# Editing a helical minibinder against a DUF503 protein

A phenylalanine on a loop is the most distinctive residue of this site, which otherwise lies mostly on β-strands. The target is a DUF503 domain-containing protein from an Omnitrophica bacterium, and the binder is a 94-residue helical miniprotein. All structures and binding outcomes here are computed predictions, not measurements.

Target sequence: MWIGYLEIDLHVPDSGSLKSKRAVLKSIKDRVRSRYNVTVAEFGGEDKWQGSSLALVTVSSDKRMVNSMLDKIVDWFNGLKDVYVLDYRIDFLNE

Starting binder: NKIDPKKLAEETMKRFVKIAGKAAEYIAKKRGYPLDAAFALGLLILKKMVIVSIQEFEKAIGDKKDFEEVKKEILKLYKKAAKEVKKELKKAMQ

Structure prediction before any mutation:
Amino acid sequence: MWIGYLEIDLHVPDSGSLKSKRAVLKSIKDRVRSRYNVTVAEFGGEDKWQGSSLALVTVSSDKRMVNSMLDKIVDWFNGLKDVYVLDYRIDFLNE
Amino acid sequence: NKIDPKKLAEETMKRFVKIAGKAAEYIAKKRGYPLDAAFALGLLILKKMVIVSIQEFEKAIGDKKDFEEVKKEILKLYKKAAKEVKKELKKAMQ
Repeated sequence: MWIGYLEIDLHVPDSGSLKSKRAVLKSIKDRVRSRYNVTVAEFGGEDKWQGSSLALVTVSSDKRMVNSMLDKIVDWFNGLKDVYVLDYRIDFLNE
Repeated sequence: NKIDPKKLAEETMKRFVKIAGKAAEYIAKKRGYPLDAAFALGLLILKKMVIVSIQEFEKAIGDKKDFEEVKKEILKLYKKAAKEVKKELKKAMQ
């Protein structure tokens, strides 16, 4: 069993309200869940930096599927027009 | 020849608690995460493992009644398993 972990830091351009930022992040979470077989959560507490990070997990018996899916997800995030990708980190574990 | 759904679910979840805890500990220590973030990560990993395991049991278990009982037992154990992952992480990261 291969566990793929992606952590991605996003900058949501200031649209004038915190409510608008939360709506953008919720939309992104819903869209990535609908396109890819992942679980996703906002990472961190109430401060703005922690609230702009997403943690994504995928699990498969096939390491190539995990690798391919995480690469596609990163490309998908880089193609978004409503946020900027600041950084990302990937980990693989075999258990 | 006969599946014991309760036993299969219990053995599966016991294994998943250990794997999710180890994976979360590894990532959290590598990245310097505080304990509360490690908890959230462990629960996220456990959730995905449970979802995938139900999908794989559906394919592997031919008898629909046996599959539904295994699924029911797994979901029943999930809340307790989430608490056990946190317990494992608390010990490992102290």

Binder helix 1 runs past target Tyr5, Asp91 and Leu93, helix 2 covers target Thr39 and Val57, and the connecting loop meets target Phe43. Each step edits the running best binder and is compared with it.

## 1. Ser53 to Gly

Changing Ser53 to Gly in helix 2 improves predicted binding. Neither residue keeps a steady contact with the target. Elsewhere, binder Leu41 gains contact with target Phe43 while hydrogen bonds to target Tyr5 and Thr39 disappear, which does not clearly explain the gain. Gly53 is carried forward.

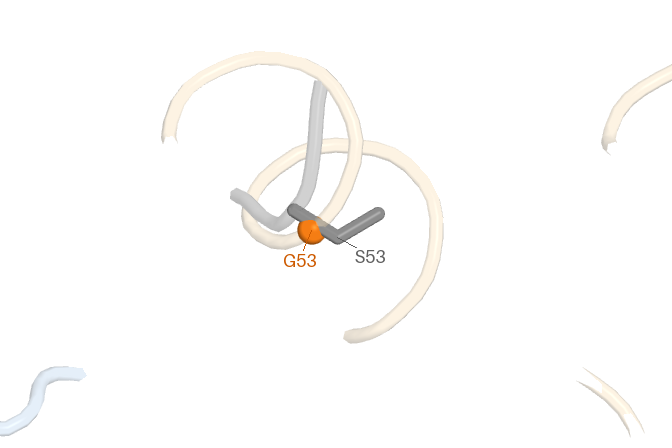
Ser53 to Gly, with the old side chain gray and the new orange; target residues, blue in close-ups, are too distant to appear. Only one of the repeated predictions is pictured each time, with dashes for its possible hydrogen bonds; the description keeps to bonds found in a majority of the models.

## 2. Leu44 to Lys

With Leu44 changed to Lys in helix 2, predicted affinity falls sharply. The leucine rests on target Thr39, Ala41, Ala55 and Val57, whereas the variant cannot be placed reliably on the target. Burying a charge on this largely nonpolar patch is probably costly. Leu44 stays.

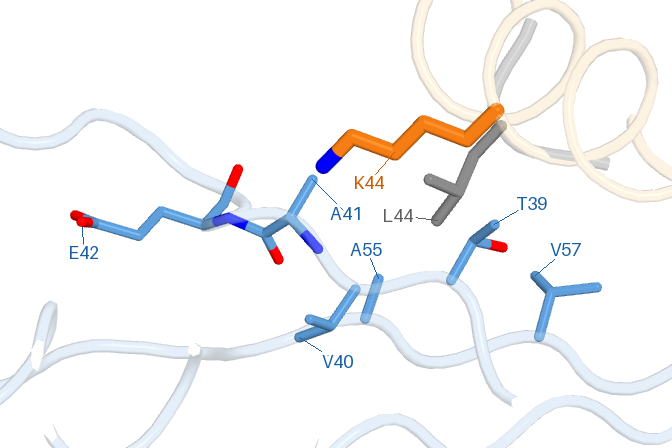
Leu44 to Lys, overlaid on the earlier pose near target Thr39, Ala41, Ala55 and Val57.

## 3. Lys48 to Gln

Replacing Lys48 with Gln in helix 2 greatly improves the modelled interface. The lysine hydrogen-bonds to the backbone and side chain of target Asn37. Glutamine keeps these bonds, adds others to the backbone and side chain of target Thr39, and still lies against target Val38, Val57, Thr58 and Val59. Its amide both donates and accepts hydrogen bonds, which probably suits this pocket better than a charged donor. Binder Gln55 also gains a bond to target Asn37. Gln48 joins the running best.

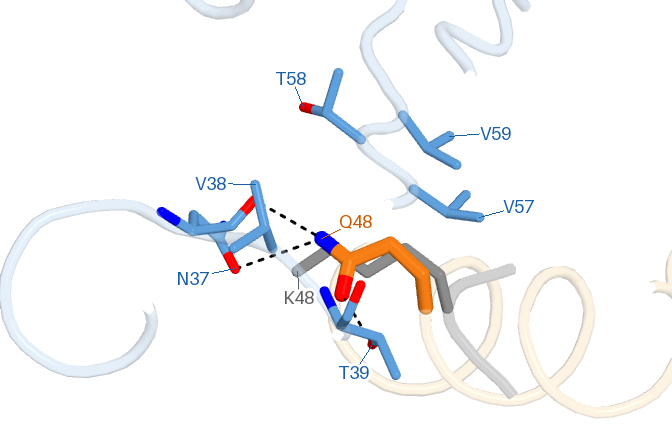
Lys48 to Gln among target Asn37, Thr39, Val57 and Val59.

## 4. Asp36 to Glu

Asp36 to Glu, in helix 2, leaves predicted binding essentially unchanged. The charge is conserved and neither side chain steadily touches the target. The edit is not kept.

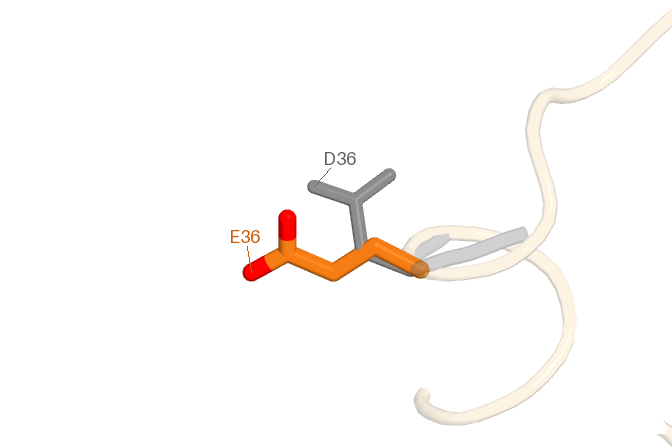
Asp36 to Glu, with no target residue near enough to draw.

## 5. Glu69 to Lys

The variant changing Glu69 to Lys in helix 3 ranks about the same. The charge reversal lies away from the interface, and a new contact between binder Arg31 and target Tyr5 brings no evident benefit. Glu69 remains.

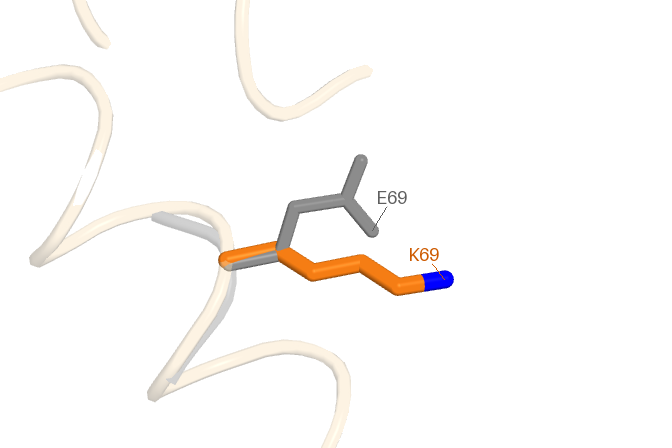
Glu69 to Lys, with no target residue in range.

## 6. Arg31 to Met and Ala37 to Gly

Together, Arg31 to Met in helix 1 and Ala37 to Gly in helix 2 have a strongly negative predicted effect. Methionine touches target Tyr5 and Arg89 and removes a like-charge pairing with the latter, but gives up the salt bridge to target Asp91. Glycine, lacking alanine's methyl group, only grazes target Phe43. Either loss could be responsible, and both edits are dropped.

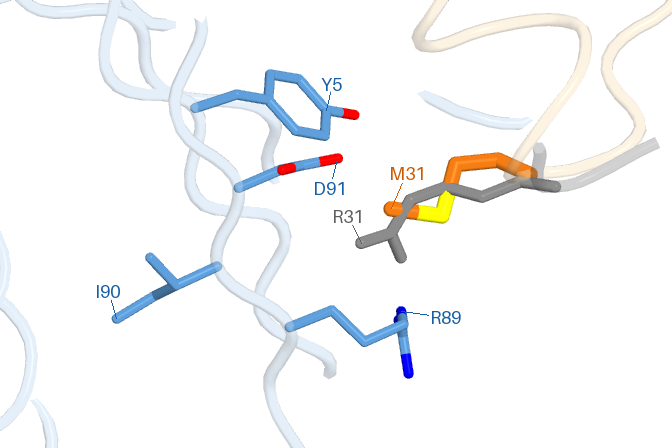
Arg31 to Met beside target Tyr5, Arg89 and Asp91.

## 7. Ala23 to Trp

Predicted binding is reduced when Ala23 changes to Trp in helix 1. Alanine hardly reaches target Ile3 and Leu93, while tryptophan lies against both and against target Glu95. The added contacts do not explain the decline, though the large ring may crowd the helix. Ala23 is retained.

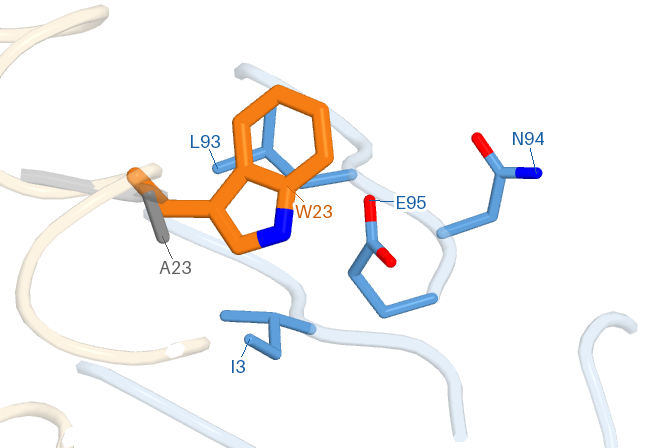
Ala23 to Trp near target Ile3, Leu93 and Glu95.

## 8. Lys47 to Glu and Gln48 to Lys

Combining Lys47 to Glu with Gln48 to Lys in helix 2 makes the modelled interface deteriorate markedly. Position 47 touches target Thr39 either way, but lysine at 48 loses glutamine's hydrogen bonds to that threonine. Step 3 suggests that this reversal accounts for much of the decline, although Glu47 may contribute. Neither edit is kept.

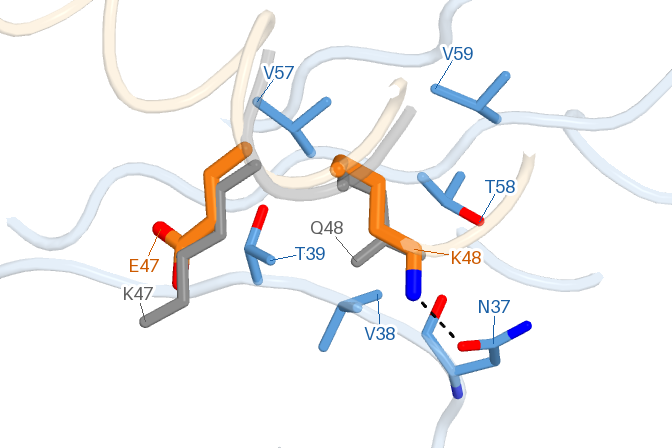
Lys47 to Glu and Gln48 to Lys near target Asn37, Thr39 and Val57.

## 9. Tyr33 to Lys and Gln48 to Asn

A variant with Tyr33 to Lys in the loop and Gln48 to Asn in helix 2 ranks worse. Lysine trades tyrosine's hydrogen bond to target Glu7 for a salt bridge and still touches target Phe43. The shorter asparagine bonds to the backbone of target Val57 and Val59 instead of to Asn37 and Thr39. Lost reach is a plausible cause, but the edits are not separated, and both are discarded.

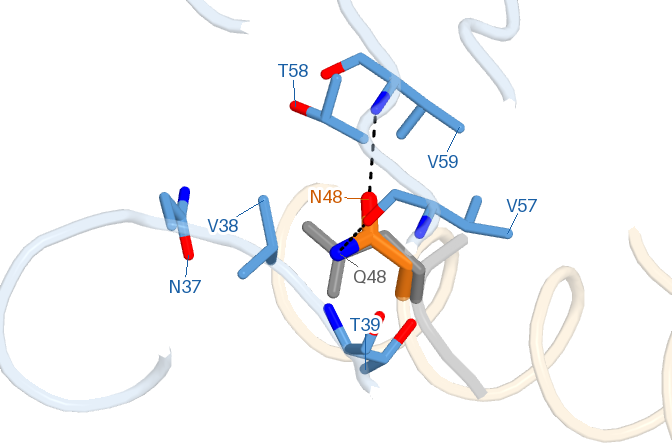
Gln48 to Asn among target Asn37, Thr39, Val57 and Val59.

## 10. Lys47 to Tyr

The predicted effect of Lys47 to Tyr, in helix 2, is neutral. Both residues lean on target Thr39, suggesting that this contact needs no positive charge. Binder Leu44 shifts toward target Ala41 and away from Val40, Ala55 and Val57. The running best is unchanged.

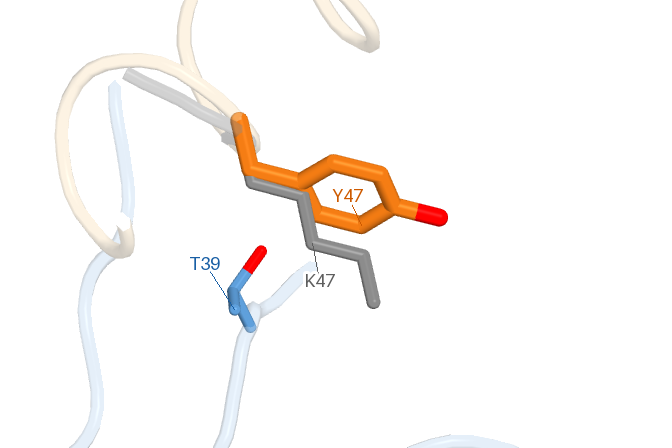
Lys47 to Tyr beside target Thr39.

## 11. Tyr26 to Lys

Predicted affinity holds steady when Tyr26 changes to Lys in helix 1. Lysine preserves the contact with target Leu93 and adds a salt bridge to target Glu95. That ion pair is probably too exposed to water to add much. Tyr26 stays.

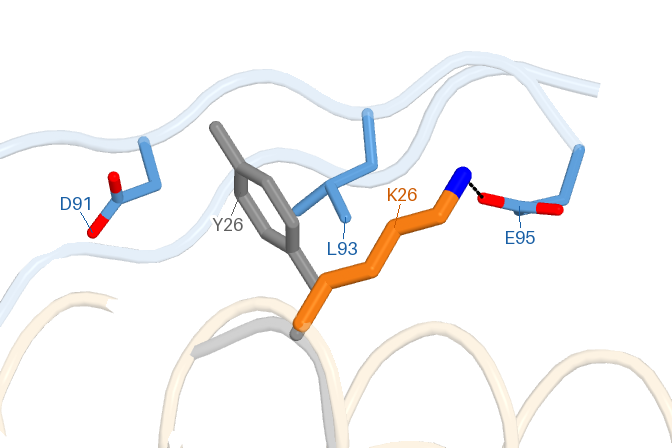
Tyr26 to Lys near target Leu93 and Glu95.

## 12. Gln48 to Trp

Gln48 to Trp, in helix 2, greatly reduces predicted binding. The variant has no dependable bound arrangement. The indole is probably too bulky for the pocket, and it cannot reproduce the amide's bonds to target Asn37 and Thr39. The edit is dropped.

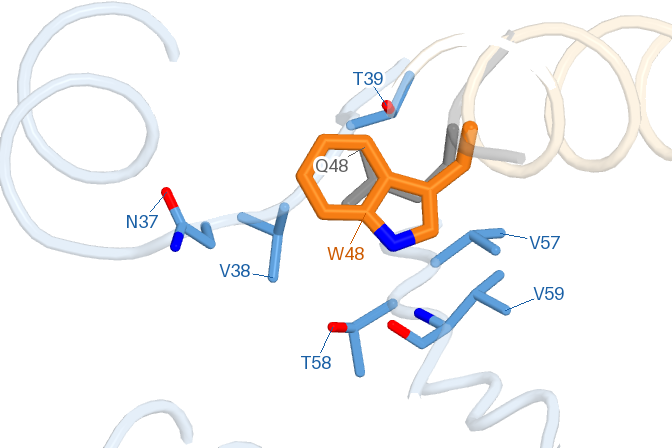
Gln48 to Trp near target Asn37, Thr39, Val57 and Val59.

## 13. Lys22 to Arg

Changing Lys22 to Arg in helix 1 makes little difference to the modelled interface. Both side chains are positive and only brush target Glu95. Lys22 remains.

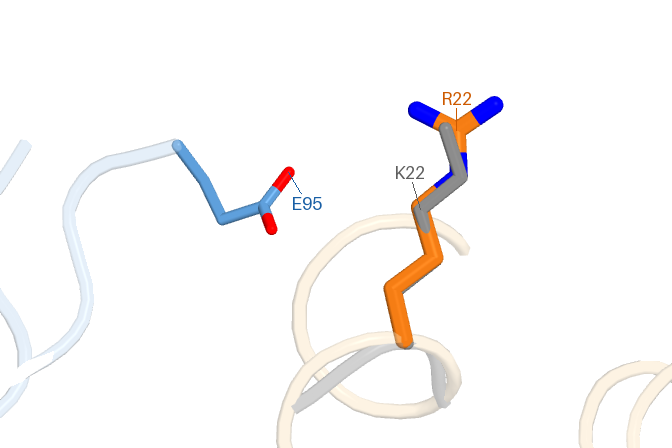
Lys22 to Arg near target Glu95.

## 14. Lys30 to Asp

With Lys30 changed to Asp in helix 1, the design ranks far worse. A salt bridge to target Asp91 gives way to neighboring negative charges, and their repulsion is the likely cause. Binder Ile27 also loses contact with that aspartate, and binder Gln48 loses its bond to the side chain of target Thr39. Lys30 is retained.

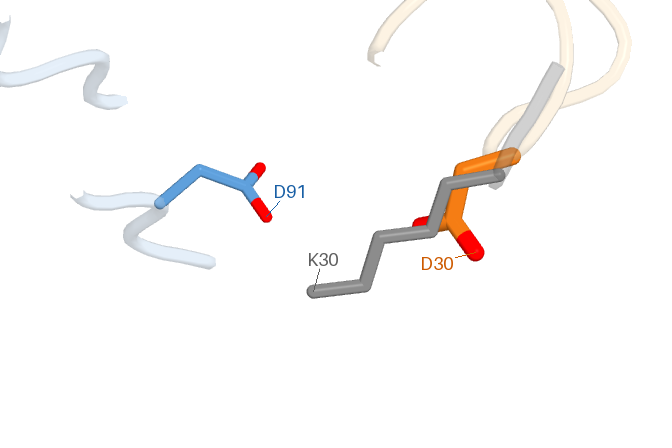
Lys30 to Asp facing target Asp91.

## 15. Leu44 to Asn

Leu44 to Asn, in helix 2, causes a steep fall in predicted affinity. Asparagine touches target Thr39 and forms a backbone hydrogen bond with it, but loses leucine's contacts with target Val40, Ala55 and Val57. Taken with step 2, this suggests that the patch needs nonpolar cover. The edit is not kept.

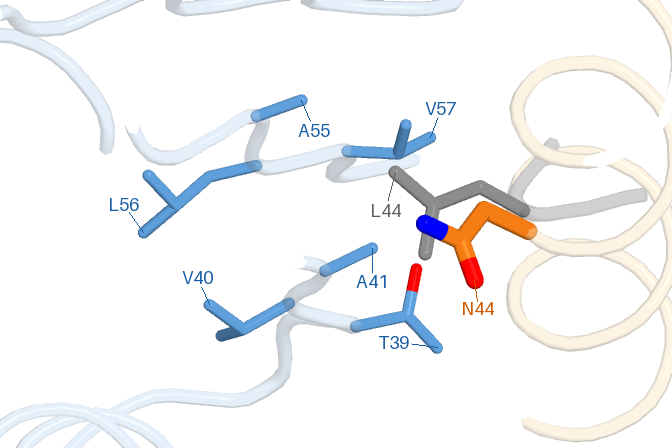
Leu44 to Asn over target Thr39, Val40, Ala55 and Val57.

## 16. Ile19 to Met and Met49 to Leu

Ile19 to Met in helix 1 and Met49 to Leu in helix 2 together have a positive predicted effect. Isoleucine touches only target Glu95, while the longer methionine also reaches target Met1 and Ile3. Position 49 moves from target Met1 to Ile3 and Val59. Binder Arg15 gains a salt bridge to target Glu95, and binder Ala23 settles against target Leu93. Fuller nonpolar packing around Ile3 may explain the gain, though neither edit can be credited alone. Both are carried forward.

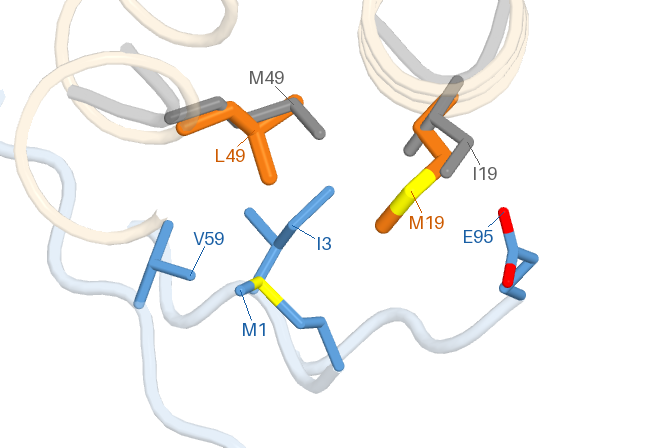
Ile19 to Met and Met49 to Leu around target Met1, Ile3, Val59 and Glu95.

## 17. Gln48 to Leu

The modelled interface deteriorates severely with Gln48 to Leu in helix 2. No reliable binding geometry emerges. Leucine is close to glutamine in size but has no side-chain donor or acceptor for target Asn37 and Thr39, so nonpolar contact alone appears insufficient here. Gln48 stays.

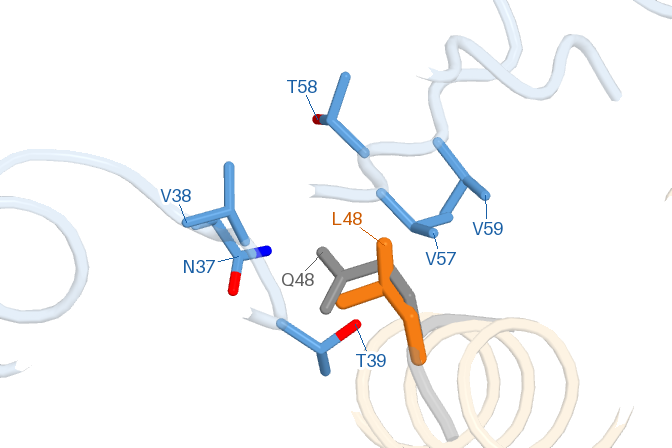
Gln48 to Leu among target Asn37, Thr39, Val57 and Val59.

## The best design and what the target favors

The best design comes from step 16 and carries Ile19 to Met, Lys48 to Gln, Met49 to Leu and Ser53 to Gly. It ranks far better than the start, and its interface is predicted with confidence.

Final binder: NKIDPKKLAEETMKRFVKMAGKAAEYIAKKRGYPLDAAFALGLLILKQLVIVGIQEFEKAIGDKKDFEEVKKEILKLYKKAAKEVKKELKKAMQ

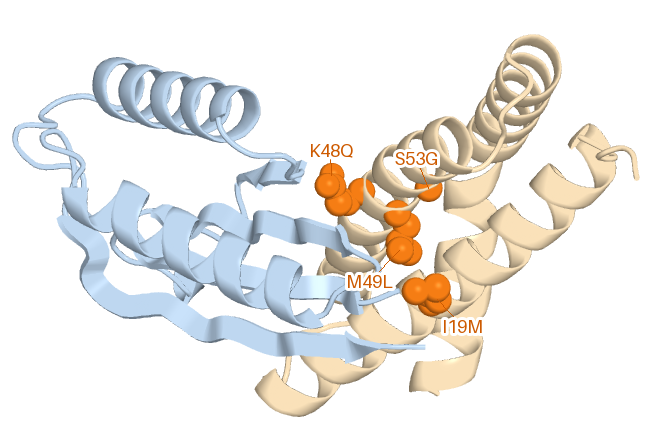
The final complex, with the target pale blue, the binder pale orange and side chains that differ from the start as orange spheres.

The predictions favor an interface carried by binder positions 44, 48 and 30. Position 44 calls for a hydrophobic side chain such as leucine over target Ala55 and Val57. Position 48 does best with glutamine, whose amide reaches target Asn37 and Thr39. Position 30 favors a positive charge opposite target Asp91. Binder Met19 and Leu49 are favored as a pair around target Ile3, and binder Arg31 and Ala37 are safest retained, although each is tested only alongside the other.

The predictions disfavor lysine or asparagine at binder position 44, lysine, leucine or tryptophan at 48, an acid at 30 and a large ring at 23. The edits tried at positions 22, 26, 36 and 69, and tyrosine at 47, bring little predicted change.